# Nanobody variants against a Prevotellaceae DUF4248 domain-containing protein

Target sequence: MELSNRMYSKTELGLLYFPEATSKATARRHLMDWVKRCNPLWDELKKQGYQVGCQYFSPRQVAIIFEYLGEPDD

Starting nanobody, numbered sequentially along the chain: QWQLVESGGGLVQAGGSLRLSCTASGFAISRFSAGWYRQTAGNEREWVAFITLSDTTEYADSVKGRFTISRDNAKNTVYLQMNSLKPEDTAVYYCATYNPVIRREPSWGQGTPVTVSS

Predicted structure:
Amino acid sequence: MELSNRMYSKTELGLLYFPEATSKATARRHLMDWVKRCNPLWDELKKQGYQVGCQYFSPRQVAIIFEYLGEPDD
Amino acid sequence: QWQLVESGGGLVQAGGSLRLSCTASGFAISRFSAGWYRQTAGNEREWVAFITLSDTTEYADSVKGRFTISRDNAKNTVYLQMNSLKPEDTAVYYCATYNPVIRREPSWGQGTPVTVSS
């Protein structure tokens, strides 16, 4: 499926999960809040190479996010 | 109304076992990732065990090999089997569920206290 096995920006993925967000920055912040609240997801992303300041998730990181949080509706 | 209810806590001697249950009502637990957390007075909640939407399990290092998380979708329940309990496992145990597509906030139960005495 096109929603998996590819790279997404934080903003792109944030808007997919939170299409009602008032800004791109708000959507990205909501996504990161959920990622960090789900402690084992946050830990796994760091093990898979997440670094502070990255604007993108790798295809592997995206697959992990979808596994823990579910795929966004589209 | 959506609810999570934890049960199965109690007083147990070190080396003993308990099984905690987290039963959902108002929604299907199968559509959520779920986790167990614990909290002692004055501290933040610490995650303990997690089960993903695909039933992959993860554990905190402090409980690996002693605790097992599982899910029974027919009973709408997530379990935490706790073996070889230690006094440091004493805490209030909470379950939580995660799916931001379905619900904008994680759902939490009320907690079930576990006391492990020597």

All complexes here are computed models, and all binding outcomes are predictions rather than measurements.

## CDR2 and CDR3 against the target's helices

Round 1 makes T52Y in the binder, which is then predicted to bind far more weakly. In CDR2, T52 hydrogen-bonds to target E67 and rests against target E67 and Y68, whereas the variant has no reliable placement. The site probably suits a compact side chain and lacks room for a ring.

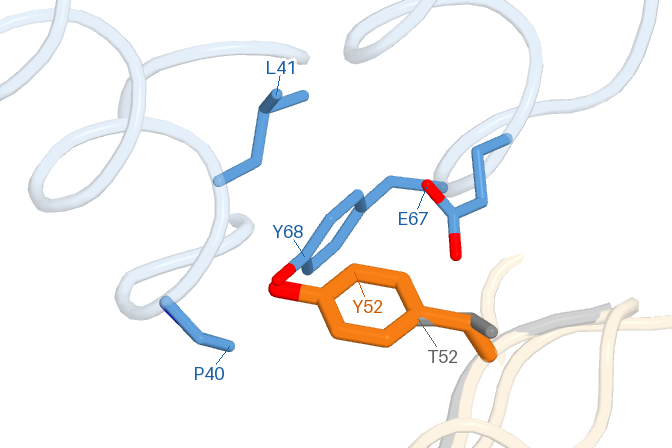
T52Y laid onto the earlier pose, with the old side chain gray, the new one orange, and target P40, L41, E67 and Y68 blue. These views use one predicted model apiece and draw its polar contacts as dashes; some don't hold up in repeat predictions, and the text doesn't count them.

Round 2, R103L, is predicted to bind more tightly and becomes the incumbent. The CDR3 arginine only grazes target W34, while leucine packs against it. A shorter, uncharged side chain may settle more easily beside the indole ring.

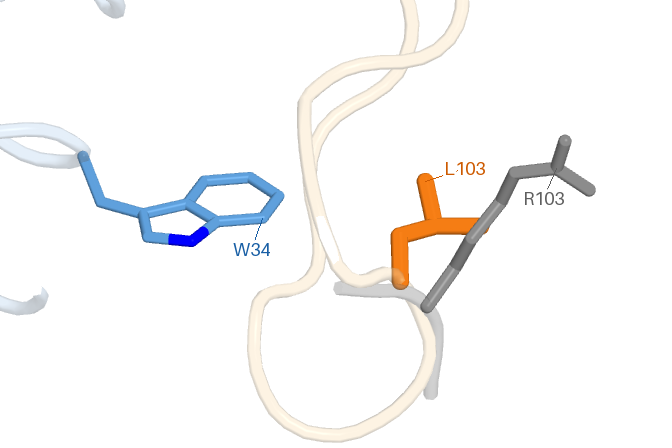
R103L beside target W34.

In round 3, P100V is predicted to be severely damaging. Valine keeps proline's contacts with target Y17, F18, W34 and L69, and adds a backbone hydrogen bond to that leucine. Elsewhere, binder L53 gains a backbone bond to target E67 and binder R104 a salt bridge to target E20, while binder L103 loses its packing on target W34. These contacts do not readily explain so large a drop.

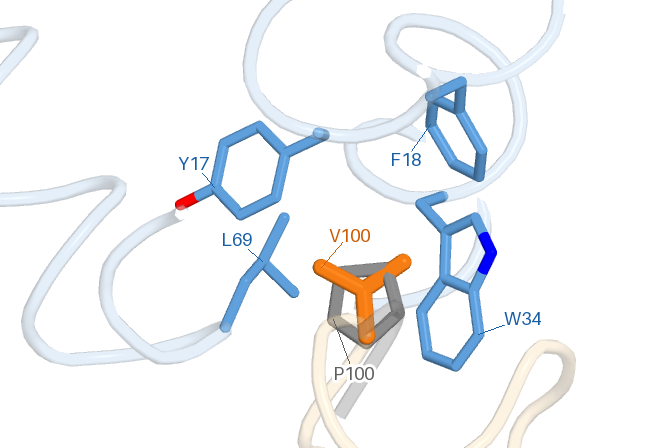
P100V among target Y17, F18, W34 and L69.

## The surface around target C38

Round 4 tries F50L, and predicted binding is much weaker. The CDR2 phenylalanine lies against target C38, P40 and Y68, and with leucine the complex becomes uncertain. Hydrophobicity alone seems insufficient, perhaps because spanning these residues takes a broad, flat ring.

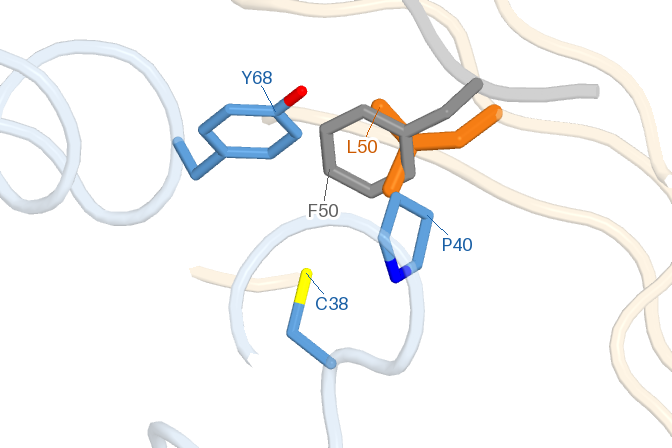
F50L with target C38, P40 and Y68.

F50V+Y98F, in round 5, is also predicted to bind far more weakly. Binder V50 still reaches target P40 and Y68 but misses target C38, while binder F98 keeps tyrosine's packing on target W34 and C38. Nearby contacts rearrange, with losses including binder W47's hydrogen bond to target D43 and binder L103's packing on target W34. Losing the ring at position 50 is a plausible cause, given round 4, but neither mutation is isolated.

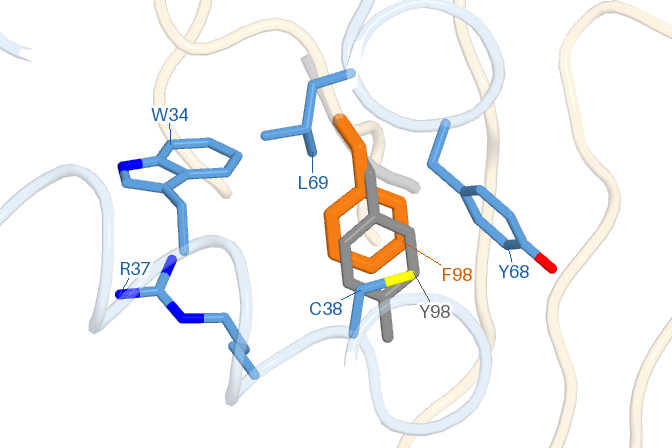
Y98F with target W34, R37, C38, Y68 and L69.

Round 6 pairs R31I+P106N and is predicted to be highly damaging. Binder R31 only brushes target D74, whereas binder P106 sits against target W34 and R37. The variant yields no dependable complex. Asparagine may sacrifice proline's packing and rigidity, though the CDR1 change could also contribute.

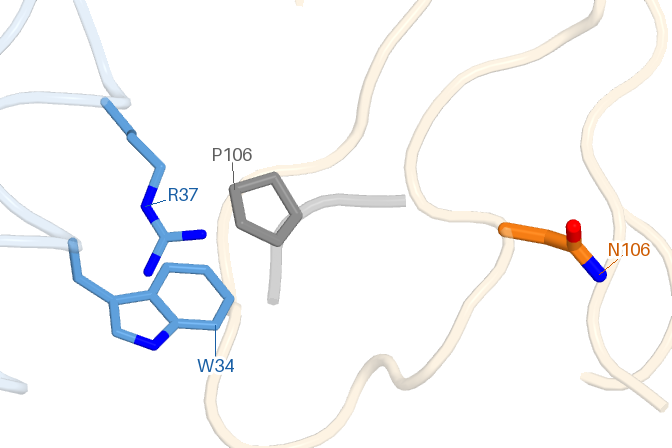
P106N laid onto the earlier pose, beside target W34 and R37.

With Y98K in round 7, the nanobody is predicted to bind much more weakly. Tyrosine covers target W34 and C38, and the lysine variant cannot be placed with confidence. A flexible, charged chain is probably a poor substitute for an aromatic face on this nonpolar patch.

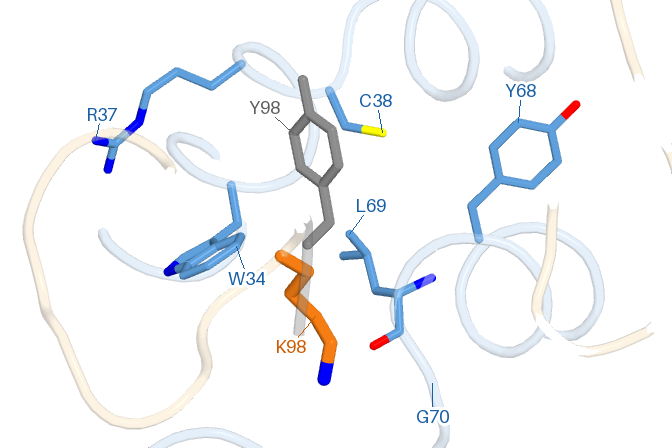
Y98K laid onto the earlier pose, near target W34, R37, C38 and L69.

Round 8, Y98F+P100Q, is predicted to be very damaging. The original residues together cover target Y17, F18, W34, C38 and L69, and the new contacts are uncertain. Glutamine's polar amide may be ill suited to this hydrophobic cluster, but its effect cannot be separated from removal of the tyrosine hydroxyl.

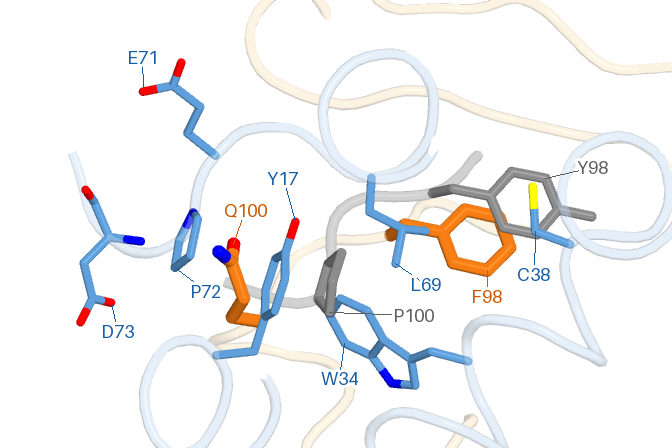
Y98F+P100Q near target Y17, W34, C38 and L69.

## The CDR3 edge beside target W34

R104Q, in round 9, is predicted to be tolerated, with essentially unchanged binding, and is not carried forward. The incumbent's arginine skims target W34, while glutamine hydrogen-bonds to it through the binder backbone. Added contacts elsewhere, including a hydrogen bond from binder Y37 to target N39, bring no evident benefit.

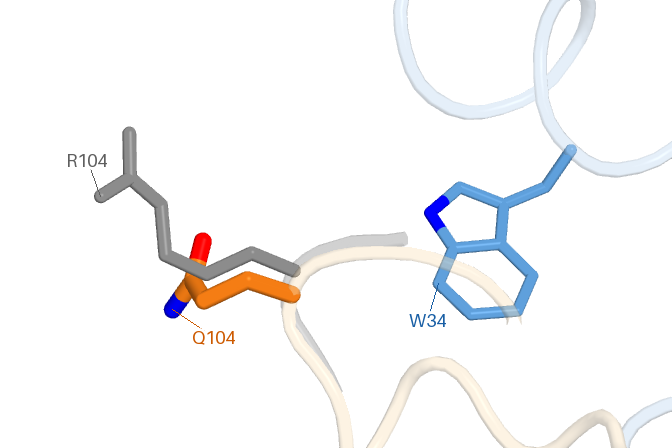
R104Q beside target W34.

Round 10 tests R104K, which is predicted to bind about as tightly as the incumbent, so arginine stays. Lysine keeps both the positive charge and the glancing contact with target W34. Together with round 9, this suggests that the side chain contributes little.

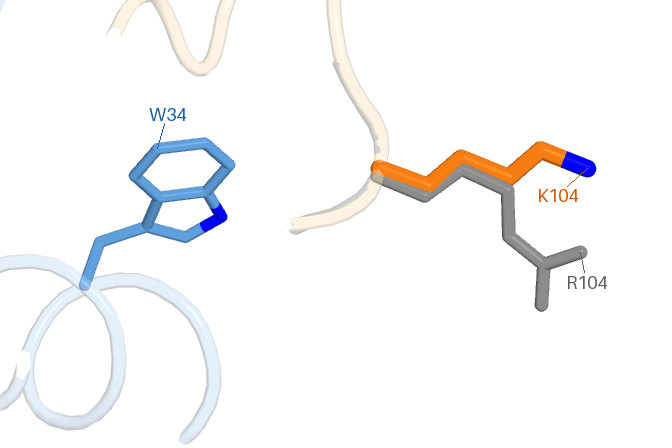
R104K beside target W34.

In round 11, A34V+L103Q is predicted to be advantageous, and both mutations enter the incumbent. Binder position 34, in CDR1, makes no lasting target contact as either alanine or valine. Binder Q103 packs against target W34 as leucine does, and binder T52 loses its packing on target Y68. The contacts do not explain the gain, and neither mutation can take sole credit.

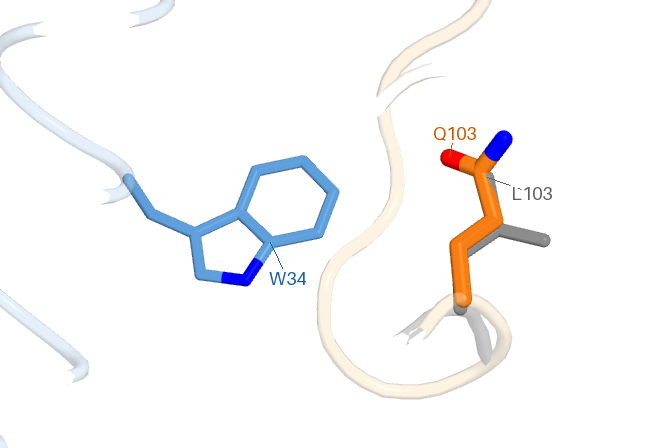
L103Q beside target W34.

## The CDRs around target E67, Y68 and L69

Round 12 combines F50Y+Y98V, giving far weaker predicted binding. The incumbent's two rings both meet target C38, with binder F50 also against target P40 and Y68, and binder Y98 against target W34. No convincing complex emerges for the variant. The added hydroxyl may crowd one site, valine may underfill the other, or both.

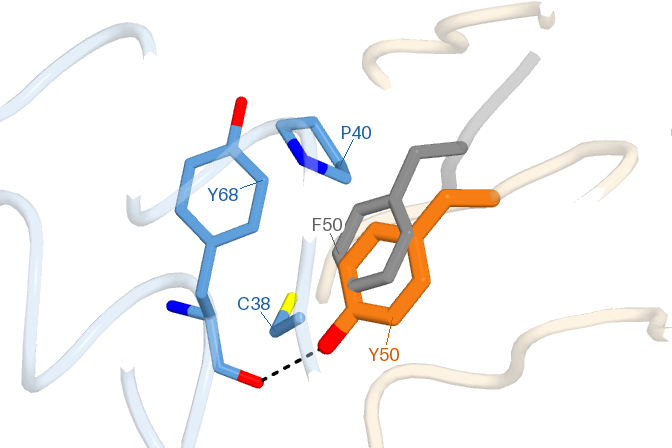
F50Y with target C38, P40 and Y68.

For S33R+N99S in round 13, the prediction is much weaker binding. Binder S33 hydrogen-bonds to the backbone of target Y68, while binder N99 lightly touches target W34 and L69. The variant's placement is unresolved. Arginine may be too long for serine's close approach, although the CDR3 mutation could also disturb its loop.

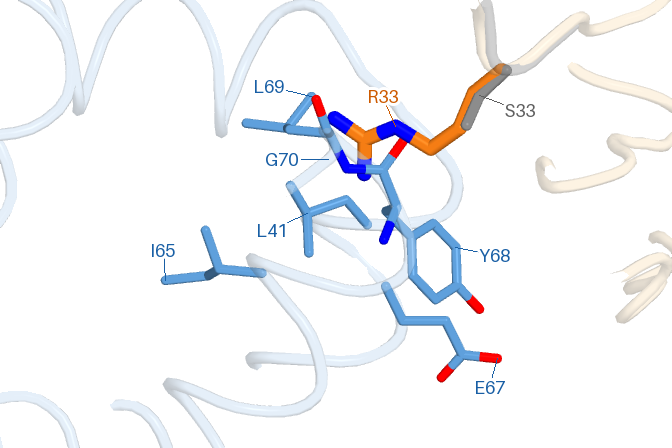
S33R laid onto the earlier pose, near target E67, Y68, L69 and G70.

Round 14 makes S33M alone and is predicted to be strongly damaging. Methionine has no hydroxyl to bond with the backbone of target Y68, and the model finds no secure fit. This supports the inference that the position needs a small, polar side chain.

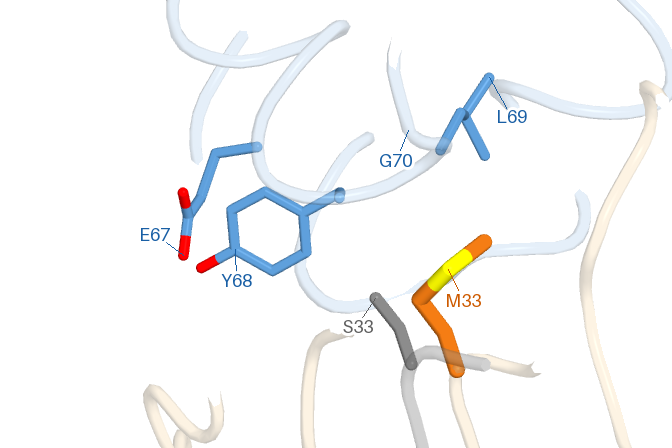
S33M with target E67, Y68, L69 and G70.

T52V+Y98R, in round 15, is predicted to bind far more weakly. In the incumbent, T52 leans on target E67 and Y98 on target W34 and C38, but their replacements have no trustworthy contacts. Valine keeps threonine's shape without its hydroxyl. Arginine brings charge to the patch where lysine fares badly, a likely but unisolated cause.

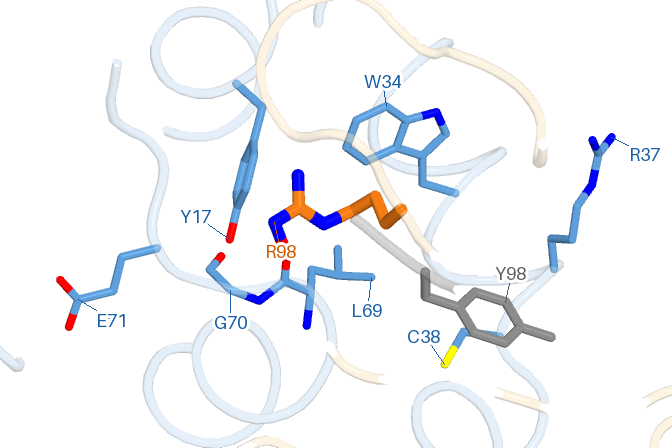
Y98R near target Y17, W34, R37, C38 and L69.

Round 16 introduces Y98W+P100I, which is predicted to bind more tightly and becomes the incumbent. Tryptophan keeps the contacts with target W34 and C38 and extends to target R37 and L69. Isoleucine retains proline's partners, reaches target L31 and forms a backbone-to-backbone hydrogen bond with target L69.

CDR2 also engages more fully: binder T52 regains target Y68, binder L53 bonds to the backbone of target E67, and binder S54 packs against that glutamate. Binder W47 loses its hydrogen bond to target D43. Fuller coverage of the hydrophobic patch plausibly explains the gain, which belongs to the pair. The backbone bonds alone seem insufficient, since P100V makes them too.

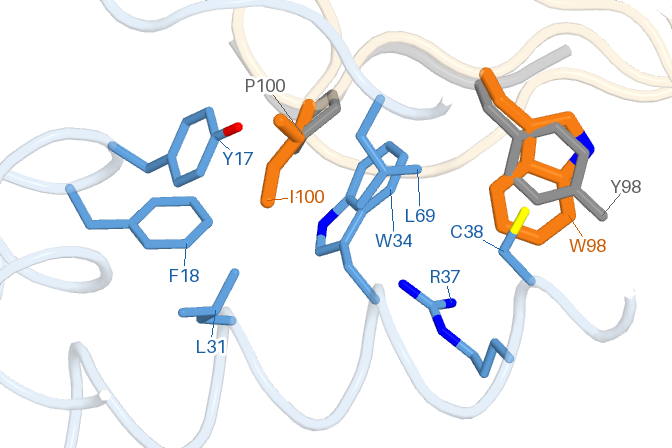
Y98W+P100I among target Y17, F18, L31, W34, R37, C38 and L69.

In round 17, L53V+S54T is predicted to be severely damaging. Binder V53 loses the backbone hydrogen bond to target E67, while binder T54 keeps its hydrogen bond to that residue but no longer packs against it. Binder W98 also slips off target L69. Adjacent beta-branched side chains may distort the CDR2 turn and shift the wider interface.

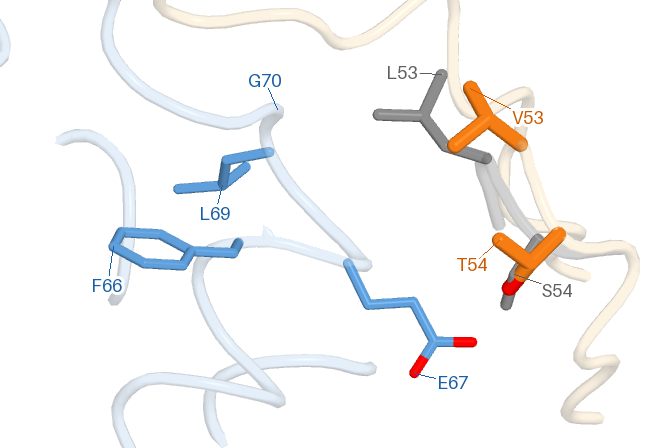
L53V+S54T with target F66, E67, L69 and G70.

## The CDR3 tip near target Y17

Round 18, I100F+R104V, is predicted to bind much more weakly. Binder I100 nestles among target Y17, F18, L31, W34 and L69, while binder R104 scarcely meets target W34. The variant has no well-defined binding mode. An oversized ring at position 100 is a reasonable suspect, as position 104 tolerates other changes, but valine is untested there alone.

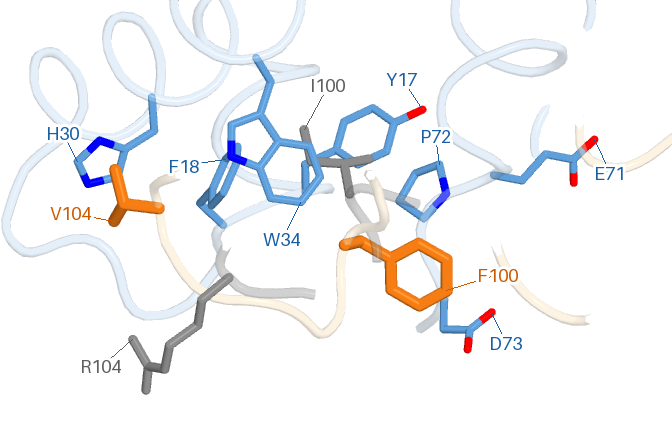
I100F+R104V near target Y17, F18, H30 and W34.

With V101Y+P106R in round 19, predicted binding is far weaker. Binder V101 rests on target Y17 and binder P106 on target W34 and R37, and the mutated loop cannot be positioned reliably. Tyrosine may be too bulky, while arginine removes proline's constraint and could repel target R37.

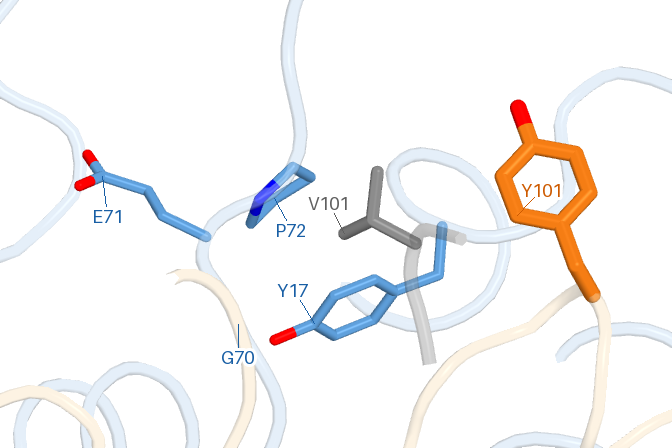
V101Y laid onto the earlier pose, near target Y17, G70, E71 and P72.

## The whole interface

The best design is the round 16 incumbent. It differs from the start by A34V+Y98W+P100I+R103Q and is predicted to bind far more tightly, with a confidently modelled interface.

Final sequence: QWQLVESGGGLVQAGGSLRLSCTASGFAISRFSVGWYRQTAGNEREWVAFITLSDTTEYADSVKGRFTISRDNAKNTVYLQMNSLKPEDTAVYYCATWNIVIQREPSWGQGTPVTVSS

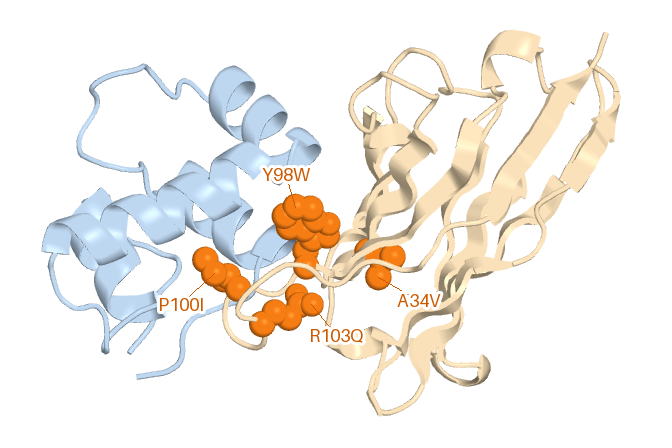
The final complex, with the target pale blue, the binder pale orange and the side chains that differ from the start as orange spheres.

The predictions favor a binder that closely covers the nonpolar surface around target Y17, F18, W34, C38 and L69. The preferred CDR3 combination is a large aromatic W98 with an aliphatic I100, while binder F50 spans target C38, P40 and Y68. Small hydroxyl-bearing residues suit the approach to target E67 and Y68, as supplied by binder S33, T52 and S54, with binder L53 adding a backbone bond.

Around this core, the best model keeps binder W47 on target N39 and P40, binder V101 on target Y17, binder P106 on target W34 and R37, and a salt bridge from binder E105 to target R37. Binder position 103 favors an uncharged side chain against target W34, best as glutamine paired with binder V34, and position 104 accepts arginine, lysine or glutamine.

In the binder, the predictions argue against bulk at 33 or 52, loss of the ring at 50, positive charge at 98 and paired beta-branching at 53 and 54. Position 100 appears to need a precise fit, since valine alone is predicted to be damaging and isoleucine is favored only in the company of W98, the one setting in which it is tested.